# Reading a Mixed Surface: Binder Mutations Against a DUF3850 Domain

Some binding sites are plainly greasy and some plainly charged. This one is both. Aromatic and aliphatic side chains form sticky patches, but lysines, an arginine and glutamates stand among them, and exposed backbone offers hydrogen bonds to anything that can reach. A binder has to cover the grease without stranding a charge or leaving a polar group unpaired.

The target is a DUF3850 domain-containing protein, and the binder is an 80-residue minibinder. No experiment stands behind what follows: the structures and the effects on binding are all predictions.

Target sequence: MTCHDLKIAPQFYDAVISGEKKFELRKNDRGFSVGDLVKLKEWVNGKYSGREAIYRIGYILSGYDGLDPDYVILSIEPQ

Starting binder: MPEFEDLSEEEIEKLIRAMMKANEAFKKKIRESIKELGPDDKEFKEFYEEFLAEAKLMGDEELAEEVKEAMKKLEEKENG

Predicted structure:
């Protein structure tokens, strides 16, 4: 189990913590695995704001026709 | 039990529908962010590709155009 530190724009952060956005669209540039944690760290104007939240990857969707091949969709769920 | 290779078409469609439903709330938040762009809003440029990729994934051509337009305006502000 790995915890991935990920920068997130404020707009996305607000949507995730409200429960409206249940996924993350990320470059597959590290070994994401189902069951791993993502720590979403809000990044504002070149620095971390101090807001962060941790979610678990529920599943990973790759190869979807409308998805850039460099990207995966991570289903995220509360712990 | 969810795995990338084992998702049914029905499960994929449910995921896509959930993403489309969140699209309206996301669009509103992006529009608010665009109104707050200032000369040091380098972060919009940094996240631009993710905003655009998200809009394209949702099939929301209007949101994709709004994101592109905001990027154009930000690039013009860099010169001022």
């Amino acid at each position: 189990m790995t915890c991935h530190d990920l920068k997130i724009a404020p707009q996305f952060y607000d949507a995730v913590i409200s429960g409206e956005k249940k996924f993350e669209l990320r470059k597959n540039d590290r070994g994401f695995s189902v069951g791993d944690l993502v720590k979403l760290k809000e990044w504002v104007n070149g620095k971390y704001s101090g807001r962060e939240a941790i979610y678990r990857i529920g599943y990973i969707l790759s190869g979807y026709d409308g998805l850039d091949p460099d990207y995966v969709i991570l289903s995220i769920e509360p712990q | 039990m969810p795995e990338f290779e084992d998702l049914s078409e029905e499960e994929i469609e449910k995921l896509i529908r959930a993403m489309m439903k969140a699209n309206e709330a996301f669009k509103k938040k992006i529009r608010e962010s665009i109104k707050e762009l200032g000369p040091d809003d380098k972060e919009f440029k940094e996240f631009y590709e993710e905003f655009l990729a998200e809009a394209k994934l949702m099939g929301d051509e209007e949101l994709a155009e709004e994101v592109k337009e905001a990027m154009k305006k930000l690039e013009e502000k860099e010169n001022g």

On the target, F12, F23, L25, Y59, L61, Y64 and I73 supply most of the grease. K7, K21 and R26 bring positive charge, E20 and E24 negative, and Q11 and W43 can both pack and hydrogen bond. The starting binder meets this surface with two helices and the loops beside them. Helix 1 places L15, M19, F26 and K29 on the site; helix 2 places F47, F51, E54 and L57. Each trial below changes the current lead, which at first is this starting design.

## Trial 1: S33Y/E50F

Binder S33, on helix 1, hydrogen bonds to target Q11. Binder E50, on helix 2, only grazes F12 and R26. The mutations put a large aromatic ring at each position.

The pair is predicted to impair binding, so the starting design remains the current lead. The model offers no dependable placement for the variant, so there are no new contacts to read. One plausible reason is bulk: two big rings are hard to fit where small or lightly touching side chains sat. The trial cannot say which ring matters more.

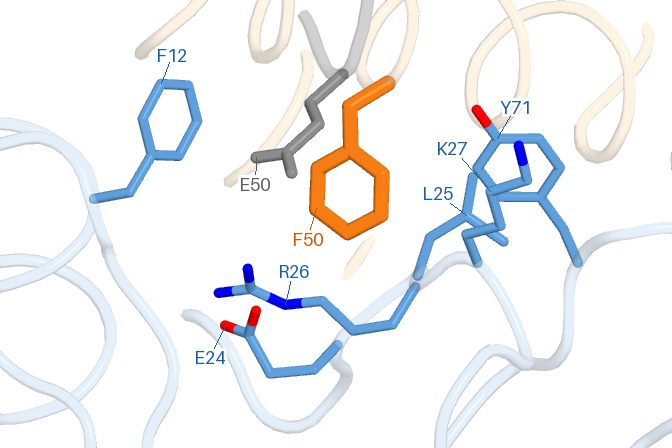
The E50F mutation, with the old side chain in gray, the new one in orange and target residues F12, E24, L25, R26, K27 and Y71 in blue. Throughout, dashed lines are the polar contacts of just the one model drawn; the text goes by what most predictions agree on, which may be fewer bonds.

## Trial 2: K29I

Binder K29, on helix 1, lies along target Q11 and A15. Isoleucine removes its positive charge and shortens it.

The calculation sees no real difference, and the lead stays as it was. I29 rests against Q11 and F12, while the binder shifts slightly in its pose. I12 gains contact with L61, but E43 lets go of V44 and F51 of A9. A greasy residue plausibly suits F12 about as well as the lysine suited its old neighbors.

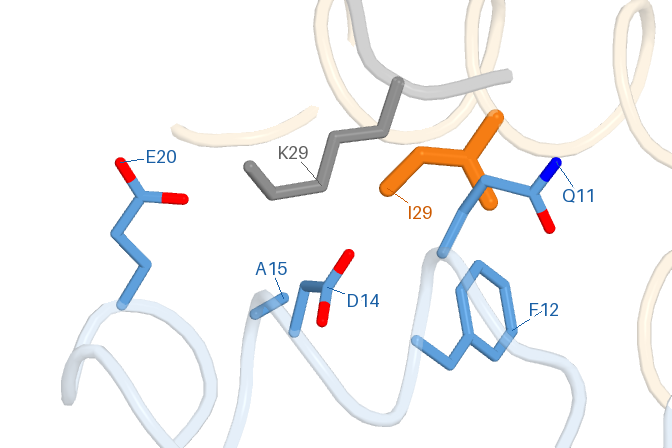
K29I beside target residues Q11, F12, D14, A15 and E20.

## Trial 3: L15W

Binder L15, near the middle of helix 1, covers target Y59 and L61. Tryptophan is also greasy, but much larger.

This one is predicted to be tolerated, with no gain to justify a new lead. W15 turns to I73 and S75 instead of Y59 and L61, and I30 picks up F12. The likely reading is an even trade, one set of contacts for another.

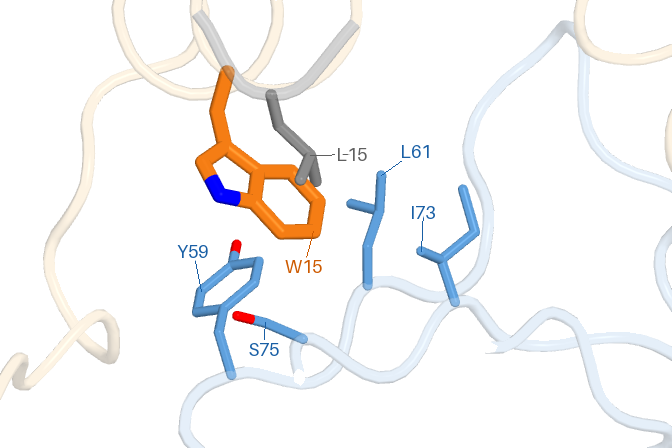
L15W with target residues Y59, L61, I73 and S75.

## Trial 4: L7N/E54P

Binder L7, in the loop before helix 1, sits on target Y59. Binder E54, on helix 2, touches F12 and F23 and forms a salt bridge with K21. The mutations make position 7 polar and put proline inside a helix.

Computed binding goes down, and the lead is unchanged. Again the variant has no trustworthy pose. Proline commonly disrupts helices and cannot replace glutamate's charge, which may be part of the cause, but L7N could contribute too.

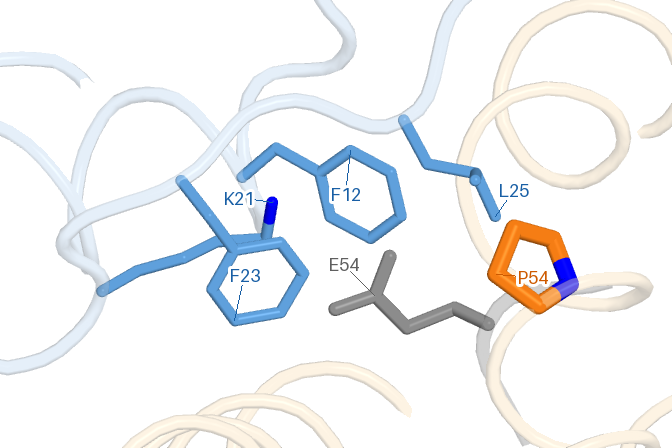
E54P, with the variant laid onto the earlier design's pose, near target residues F12, K21, F23 and L25.

## Trial 5: P2A/E46R

Binder P2, near the start of the chain, makes slight contact with target V34. Binder E46, on helix 2, makes slight contact with W43. Alanine trims the first, and arginine reverses the charge of the second.

The pair is disfavored by the calculation and is not kept. No reliable contacts can be read for either new residue. Target K7 is positive and lies in the same region as W43, so a positive arginine may be unwelcome there, though the two mutations were not separated.

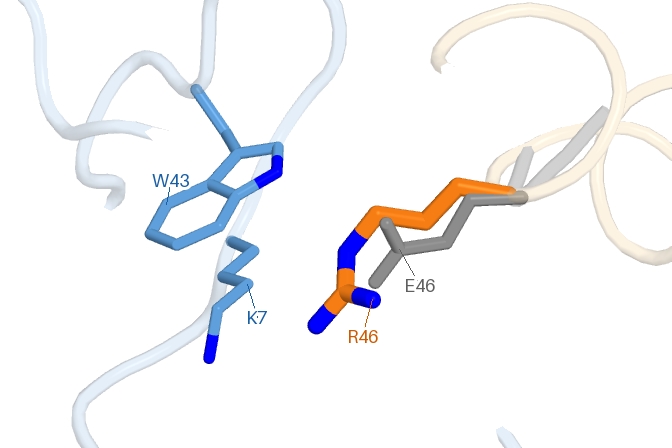
E46R with target residues K7 and W43.

## Trial 6: M19V

Binder M19, on helix 1, rests on target F23 and I73. Valine is still greasy, but shorter and branched.

The mutation is predicted to be advantageous, and the M19V design becomes the current lead. V19 keeps both contacts as the pose shifts. I12 reaches L61 and E50 reaches R26, while F51 loses A9 and E54 loses both F12 and its salt bridge with K21. A compact side chain may simply fit better here, but with gains and losses on both sides, the contacts do not settle the matter.

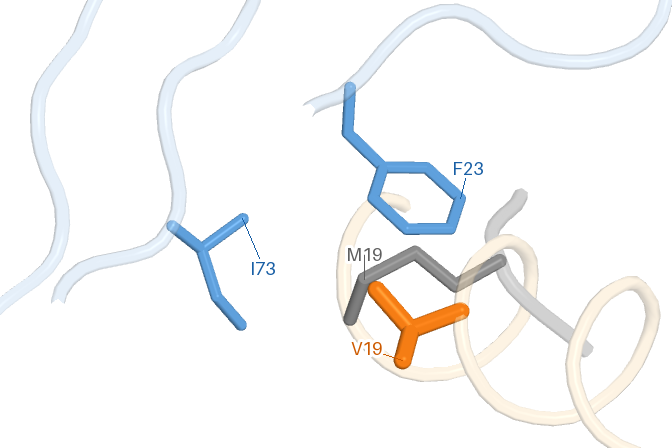
M19V with target residues F23 and I73.

## Trial 7: A22Q/E50Q

In the new lead, binder A22, on helix 1, touches target F23. Binder E50, on helix 2, now packs against R26 and forms a salt bridge with it. Both positions become glutamine, which is polar but uncharged.

Computed binding goes up, and both mutations are carried forward. The side chain of Q22 hydrogen bonds to the backbone of K22 and F23 while resting on K21 and F23. The side chain of Q50 hydrogen bonds to the backbone of L25, and the binder's own backbone at position 50 hydrogen bonds to Y71. These new bonds plausibly outweigh the lost salt bridge, but the pair shares the credit.

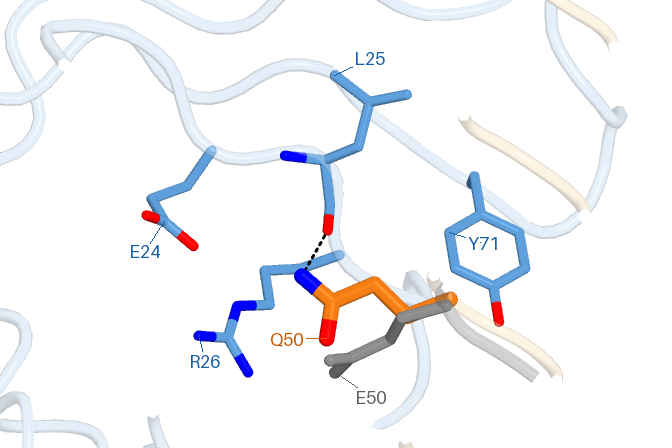
E50Q with target residues E24, L25, R26 and Y71.

## Trial 8: L15A/Q22L/F51A

Three contact residues change together. Binder L15 covers target F23, Y59 and L61. Q22 makes the hydrogen bonds to the backbone of K22 and F23 and packs on K21 and F23. F51, on helix 2, packs against F12. Two become alanine, and Q22 becomes leucine.

The calculation disfavors the trio by a wide margin, so the lead stands. The variant has no settled pose. The likely cause is the combined loss of greasy surface and hydrogen bonds, with no way to divide the blame.

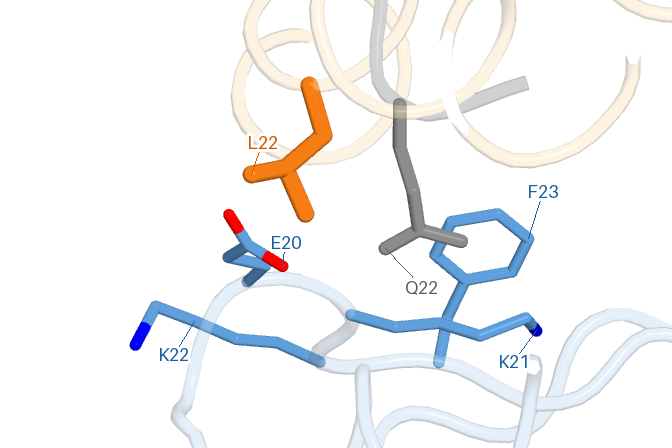
Q22L with target residues E20, K21, K22 and F23.

## Trial 9: L15N

The same binder leucine is tested alone. L15 still covers target F23, Y59 and L61, and asparagine is smaller and polar.

L15N is predicted to be damaging, and it is dropped. N15 keeps only light contact with K22 and F23. Nearby, I12 loses Y64, A18 loses F23 and Q22 loses K21. A polar side chain is probably a poor replacement for leucine against so much greasy surface.

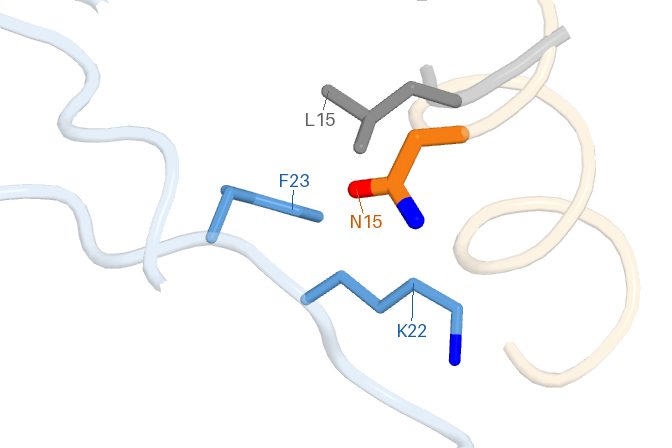
L15N with target residues K22 and F23, the old binder laid onto the new pose.

## Trial 10: F26D/E54I

Binder F26, on helix 1, lies on target F12, A15 and K21. Binder E54, on helix 2, packs against L25. The mutations swap characters: the aromatic becomes negative, and the acid becomes greasy.

The pair is predicted to improve binding and gives the next current lead. D26 still touches F12 and now forms a salt bridge with K21. I54 stays on L25. Elsewhere K29 forms a salt bridge with E20, while L57 loses L25. Matching a negative charge to K21 and grease to L25 is a sensible explanation, but neither mutation was tested alone.

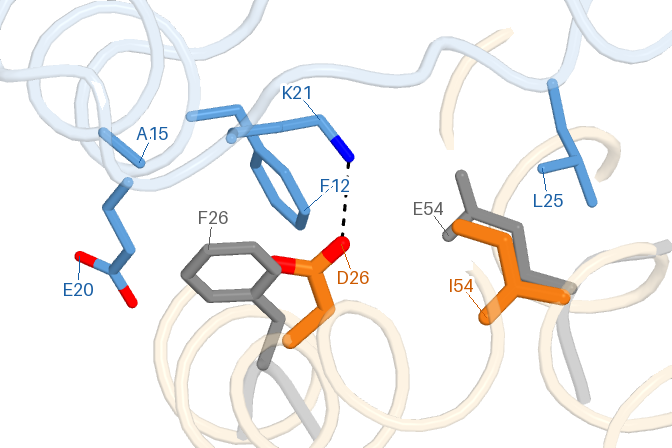
F26D and E54I with target residues F12, A15, E20, K21 and L25.

## Trial 11: L7M

Binder L7 still rests on target Y59 from its loop. Methionine is similar in size, greasy and more flexible.

Predicted binding is essentially level, so leucine stays. M7 keeps the contact with Y59, and the binder's backbone at E49 gains a hydrogen bond to Y71. Replacing one greasy side chain with another seems to preserve what matters here.

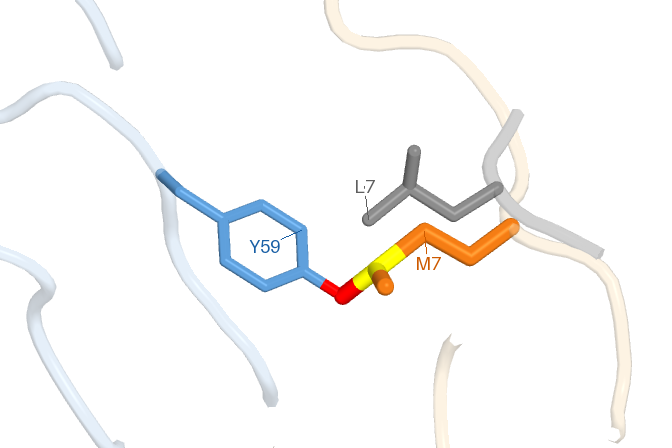
L7M with target residue Y59.

## Trial 12: F4H/D26L/E49Q

Binder F4, in the first loop, skims target V34. D26 touches F12 and holds its salt bridge with K21. E49, on helix 2, has minor contact with K27 and Y71. The new residues are histidine, leucine and glutamine.

As a set, they are predicted to be neutral, and none is kept. H4 has no lasting contact, L26 packs against F12 and K21, and Q49 still brushes Y71. I54 gains F12, but K29 loses its salt bridge with E20. Greasy contact at position 26 may make up for the lost charge pairing, though the other two changes blur the picture.

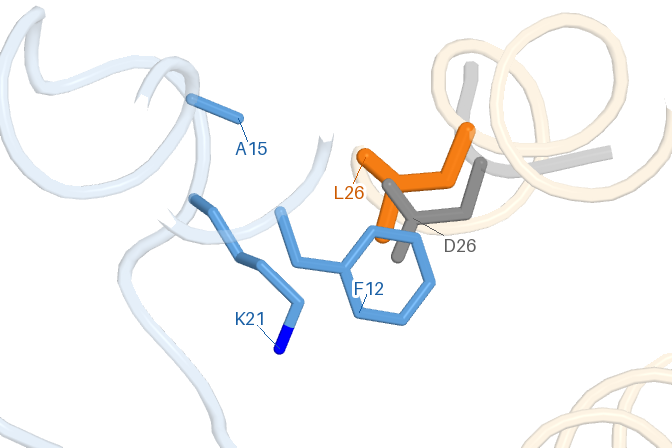
D26L with target residues F12, A15 and K21.

## Trial 13: F47H/K56M

Binder F47, on helix 2, spreads over target K7, I8, A9 and W43. Binder K56, further along, lightly touches G66. Histidine keeps a ring but is smaller and more polar; methionine removes a charge.

The calculation counts this pair as a step down, and the lead is retained. H47 keeps all four neighbors, and its side chain even hydrogen bonds to the backbone of W43. M56 touches G66 as lightly as before. Other contacts rearrange, including the loss of E36's hydrogen bond to Q11 and L57's contact with Y64. Histidine's polarity may suit this spot less well, though the contacts alone would not predict the result.

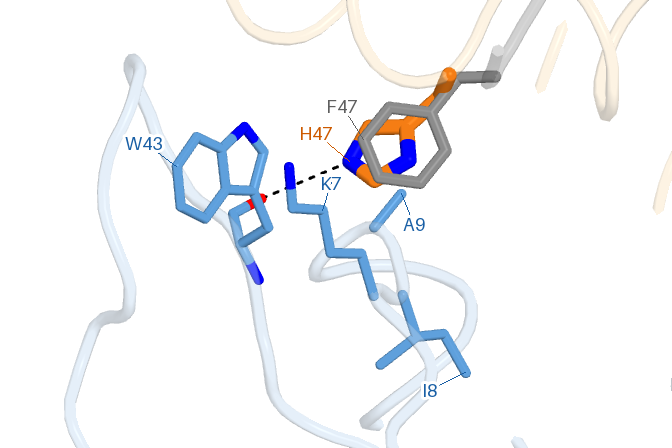
F47H with target residues K7, I8, A9 and W43.

## Trial 14: P39W

Binder P39, in the loop between the helices, has no lasting contact with the target. Tryptophan offers a large aromatic surface.

Computed binding barely moves, so proline remains. W39 does reach N45, but E36 loses its hydrogen bond to Q11. One new contact against one lost bond is consistent with a flat result.

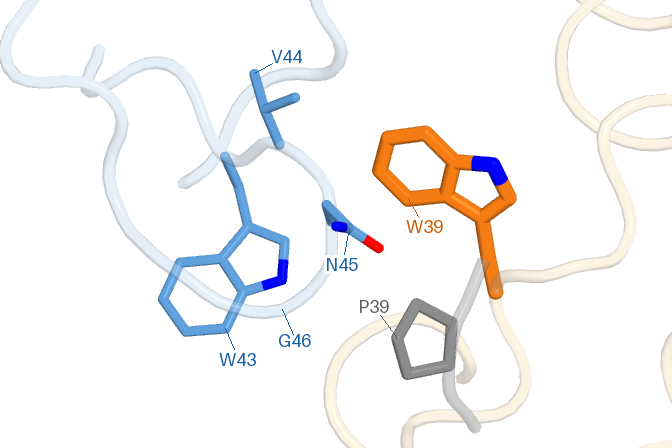
P39W with target residues W43, V44, N45 and G46.

## Trial 15: E43A

Binder E43, in the loop leading into helix 2, forms a salt bridge with target K7 and packs on W43. Alanine removes the charge and most of the side chain.

The change is favored by the calculation, and E43A joins the current lead. A43 still touches K7 and W43. Next to it, D41 now packs on W43 and hydrogen bonds to it, and also to the backbone of G46. S33 loses its hydrogen bond to Q11. The smaller residue may leave room for D41, whose new contacts could repay the lost salt bridge.

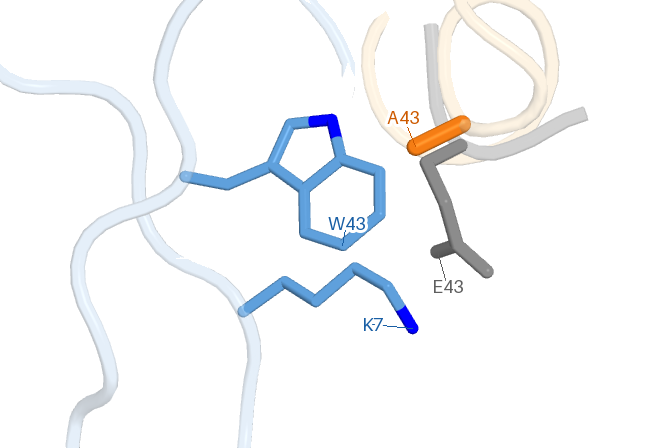
E43A with target residues K7 and W43.

## Trial 16: L15Y/D26S

In this lead, binder L15 is modelled against target F23, and D26 keeps F12 and its salt bridge with K21. Tyrosine adds a ring and a hydroxyl; serine is small and uncharged.

Together they are predicted to impair binding, and the lead does not change. Y15 actually touches more of the target: F23, Y59, L61, I73 and S75. S26 keeps F12 but loses K21. Serine supplies neither the charge of aspartate nor the grease of leucine, which may hurt, but tyrosine's share is unknown.

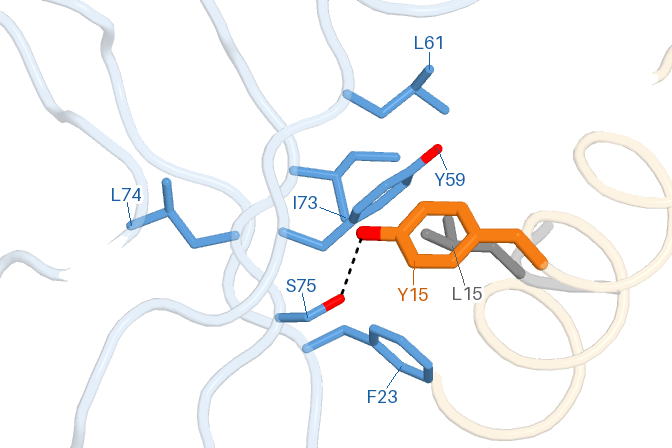
L15Y with target residues F23, Y59, L61, I73, L74 and S75.

## Trial 17: E3K

Binder E3, near the start of the chain, has no steady partner on the target. Lysine reverses its charge.

The mutation is predicted to make no meaningful difference and is left out. K3 makes only a glancing contact with V34. A residue at the fringe of the interface has little to gain or lose.

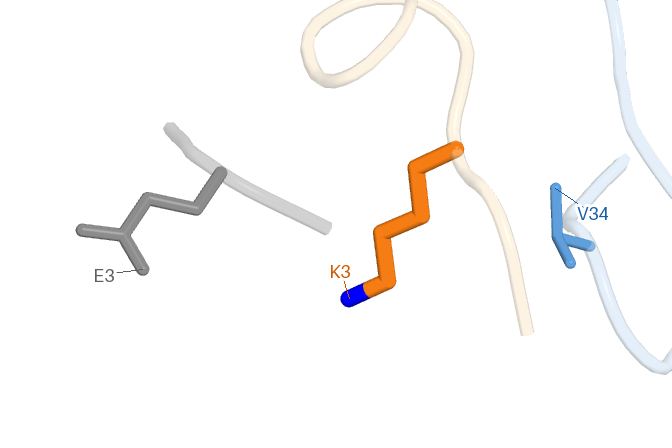
E3K with target residue V34, the old binder laid onto the new pose.

## Trial 18: A25K/S33I/A53Q

Binder A25, on helix 1, lightly touches target E20. S33, further along that helix, lightly touches A9, Q11 and F12. A53, on helix 2, packs on Y71. The mutations bring in a positive charge, a greasy side chain and a longer polar one.

The trio is predicted to be advantageous, and all three mutations enter the current lead. K25 packs against E20, I33 against Q11, and Q53 keeps Y71 while adding contact and a hydrogen bond with D68. K42 also gains N45, partly through its own backbone, and E46 gains K7; E36 loses Q11 and D41 loses W43. Longer side chains with suitable partners probably help, but the credit belongs to the group.

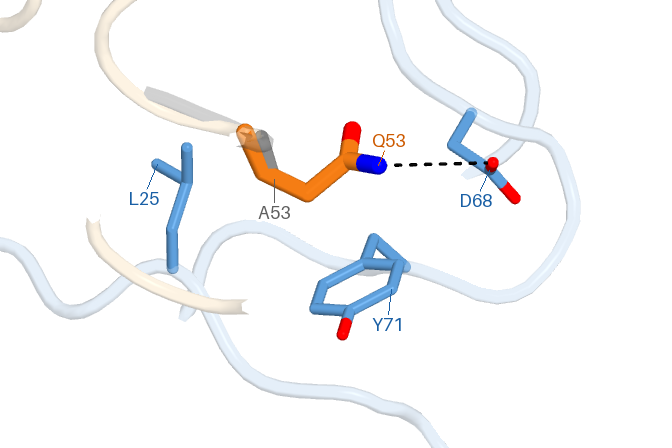
A53Q with target residues L25, D68 and Y71.

## Trial 19: E5Q/I54M

Binder E5, in the first loop, has faint contact with target Y59. I54, on helix 2, packs on F12. Glutamine removes a charge, and methionine replaces a branched side chain with a flexible one.

Computed binding falls sharply, and the lead stays in place. Q5 has no steady contact, and M54 moves from F12 to L25. E46 gains a salt bridge with K7, but K42 loses N45 and Q50 loses a hydrogen bond to E24. Those losses point the right way, yet they hardly explain so large a drop.

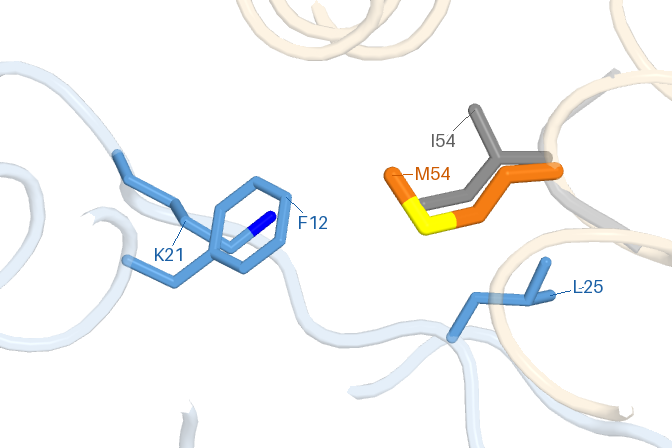
I54M with target residues F12, K21 and L25.

## The best design

The overall best is the design reached in trial 18. It carries M19V, A22Q, A25K, F26D, S33I, E43A, E50Q, A53Q and E54I, and is predicted to bind far better than the start.

Final binder: MPEFEDLSEEEIEKLIRAVMKQNEKDKKKIREIIKELGPDDKAFKEFYEQFLQIAKLMGDEELAEEVKEAMKKLEEKENG

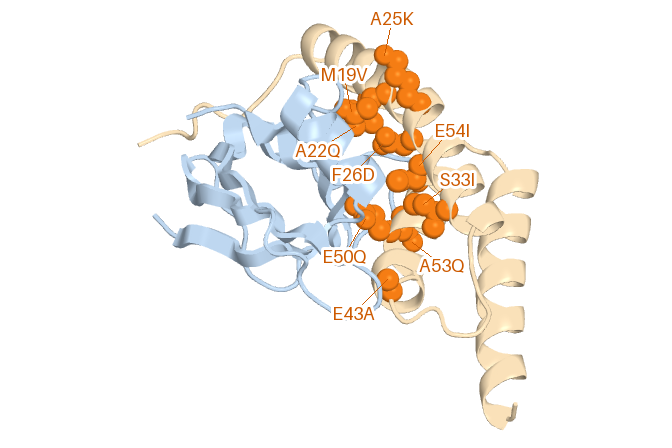
The whole final complex, with the target in pale blue, the binder in pale orange and the side chains that differ from the start as orange spheres.

## What this target wants from a binder

The predictions favor a greasy core on helix 1. Position 15 does best with leucine. Tryptophan was tolerated in the starting design, asparagine alone was damaging, and alanine and tyrosine appeared only in losing combinations. Position 19 favors compact valine against F23 and I73. Before the helix, position 7 accepts leucine or methionine on Y59; asparagine was tried only alongside a proline in helix 2.

Around that core, the predictions favor polar groups with definite partners. Glutamine at 22 and 50 can reach the target's backbone, lysine at 25 and 29 can sit near E20, aspartate at 26 can pair with K21, and glutamine at 53 can meet D68. Most of these arrived in groups, so their separate worth is uncertain. Nor is every charge essential: K29I was neutral in the starting design, D26L was neutral in company, and E43A improved the prediction despite giving up a salt bridge.

On helix 2, phenylalanine at 47 is the safer choice over K7, I8, A9 and W43, since histidine kept those contacts and still lost ground, albeit alongside K56M. Isoleucine at 54 belongs to the best design, while proline and methionine there both came in losing pairs.

What the predictions advise against is polar substitution in the greasy core, proline within helix 2, and bulky rings added together at 33 and 50. They also caution against counting contacts: tyrosine at 15 touched more of the target, in a pair that was still predicted to bind less well. At the fringe, positions 3 and 39 offer little either way.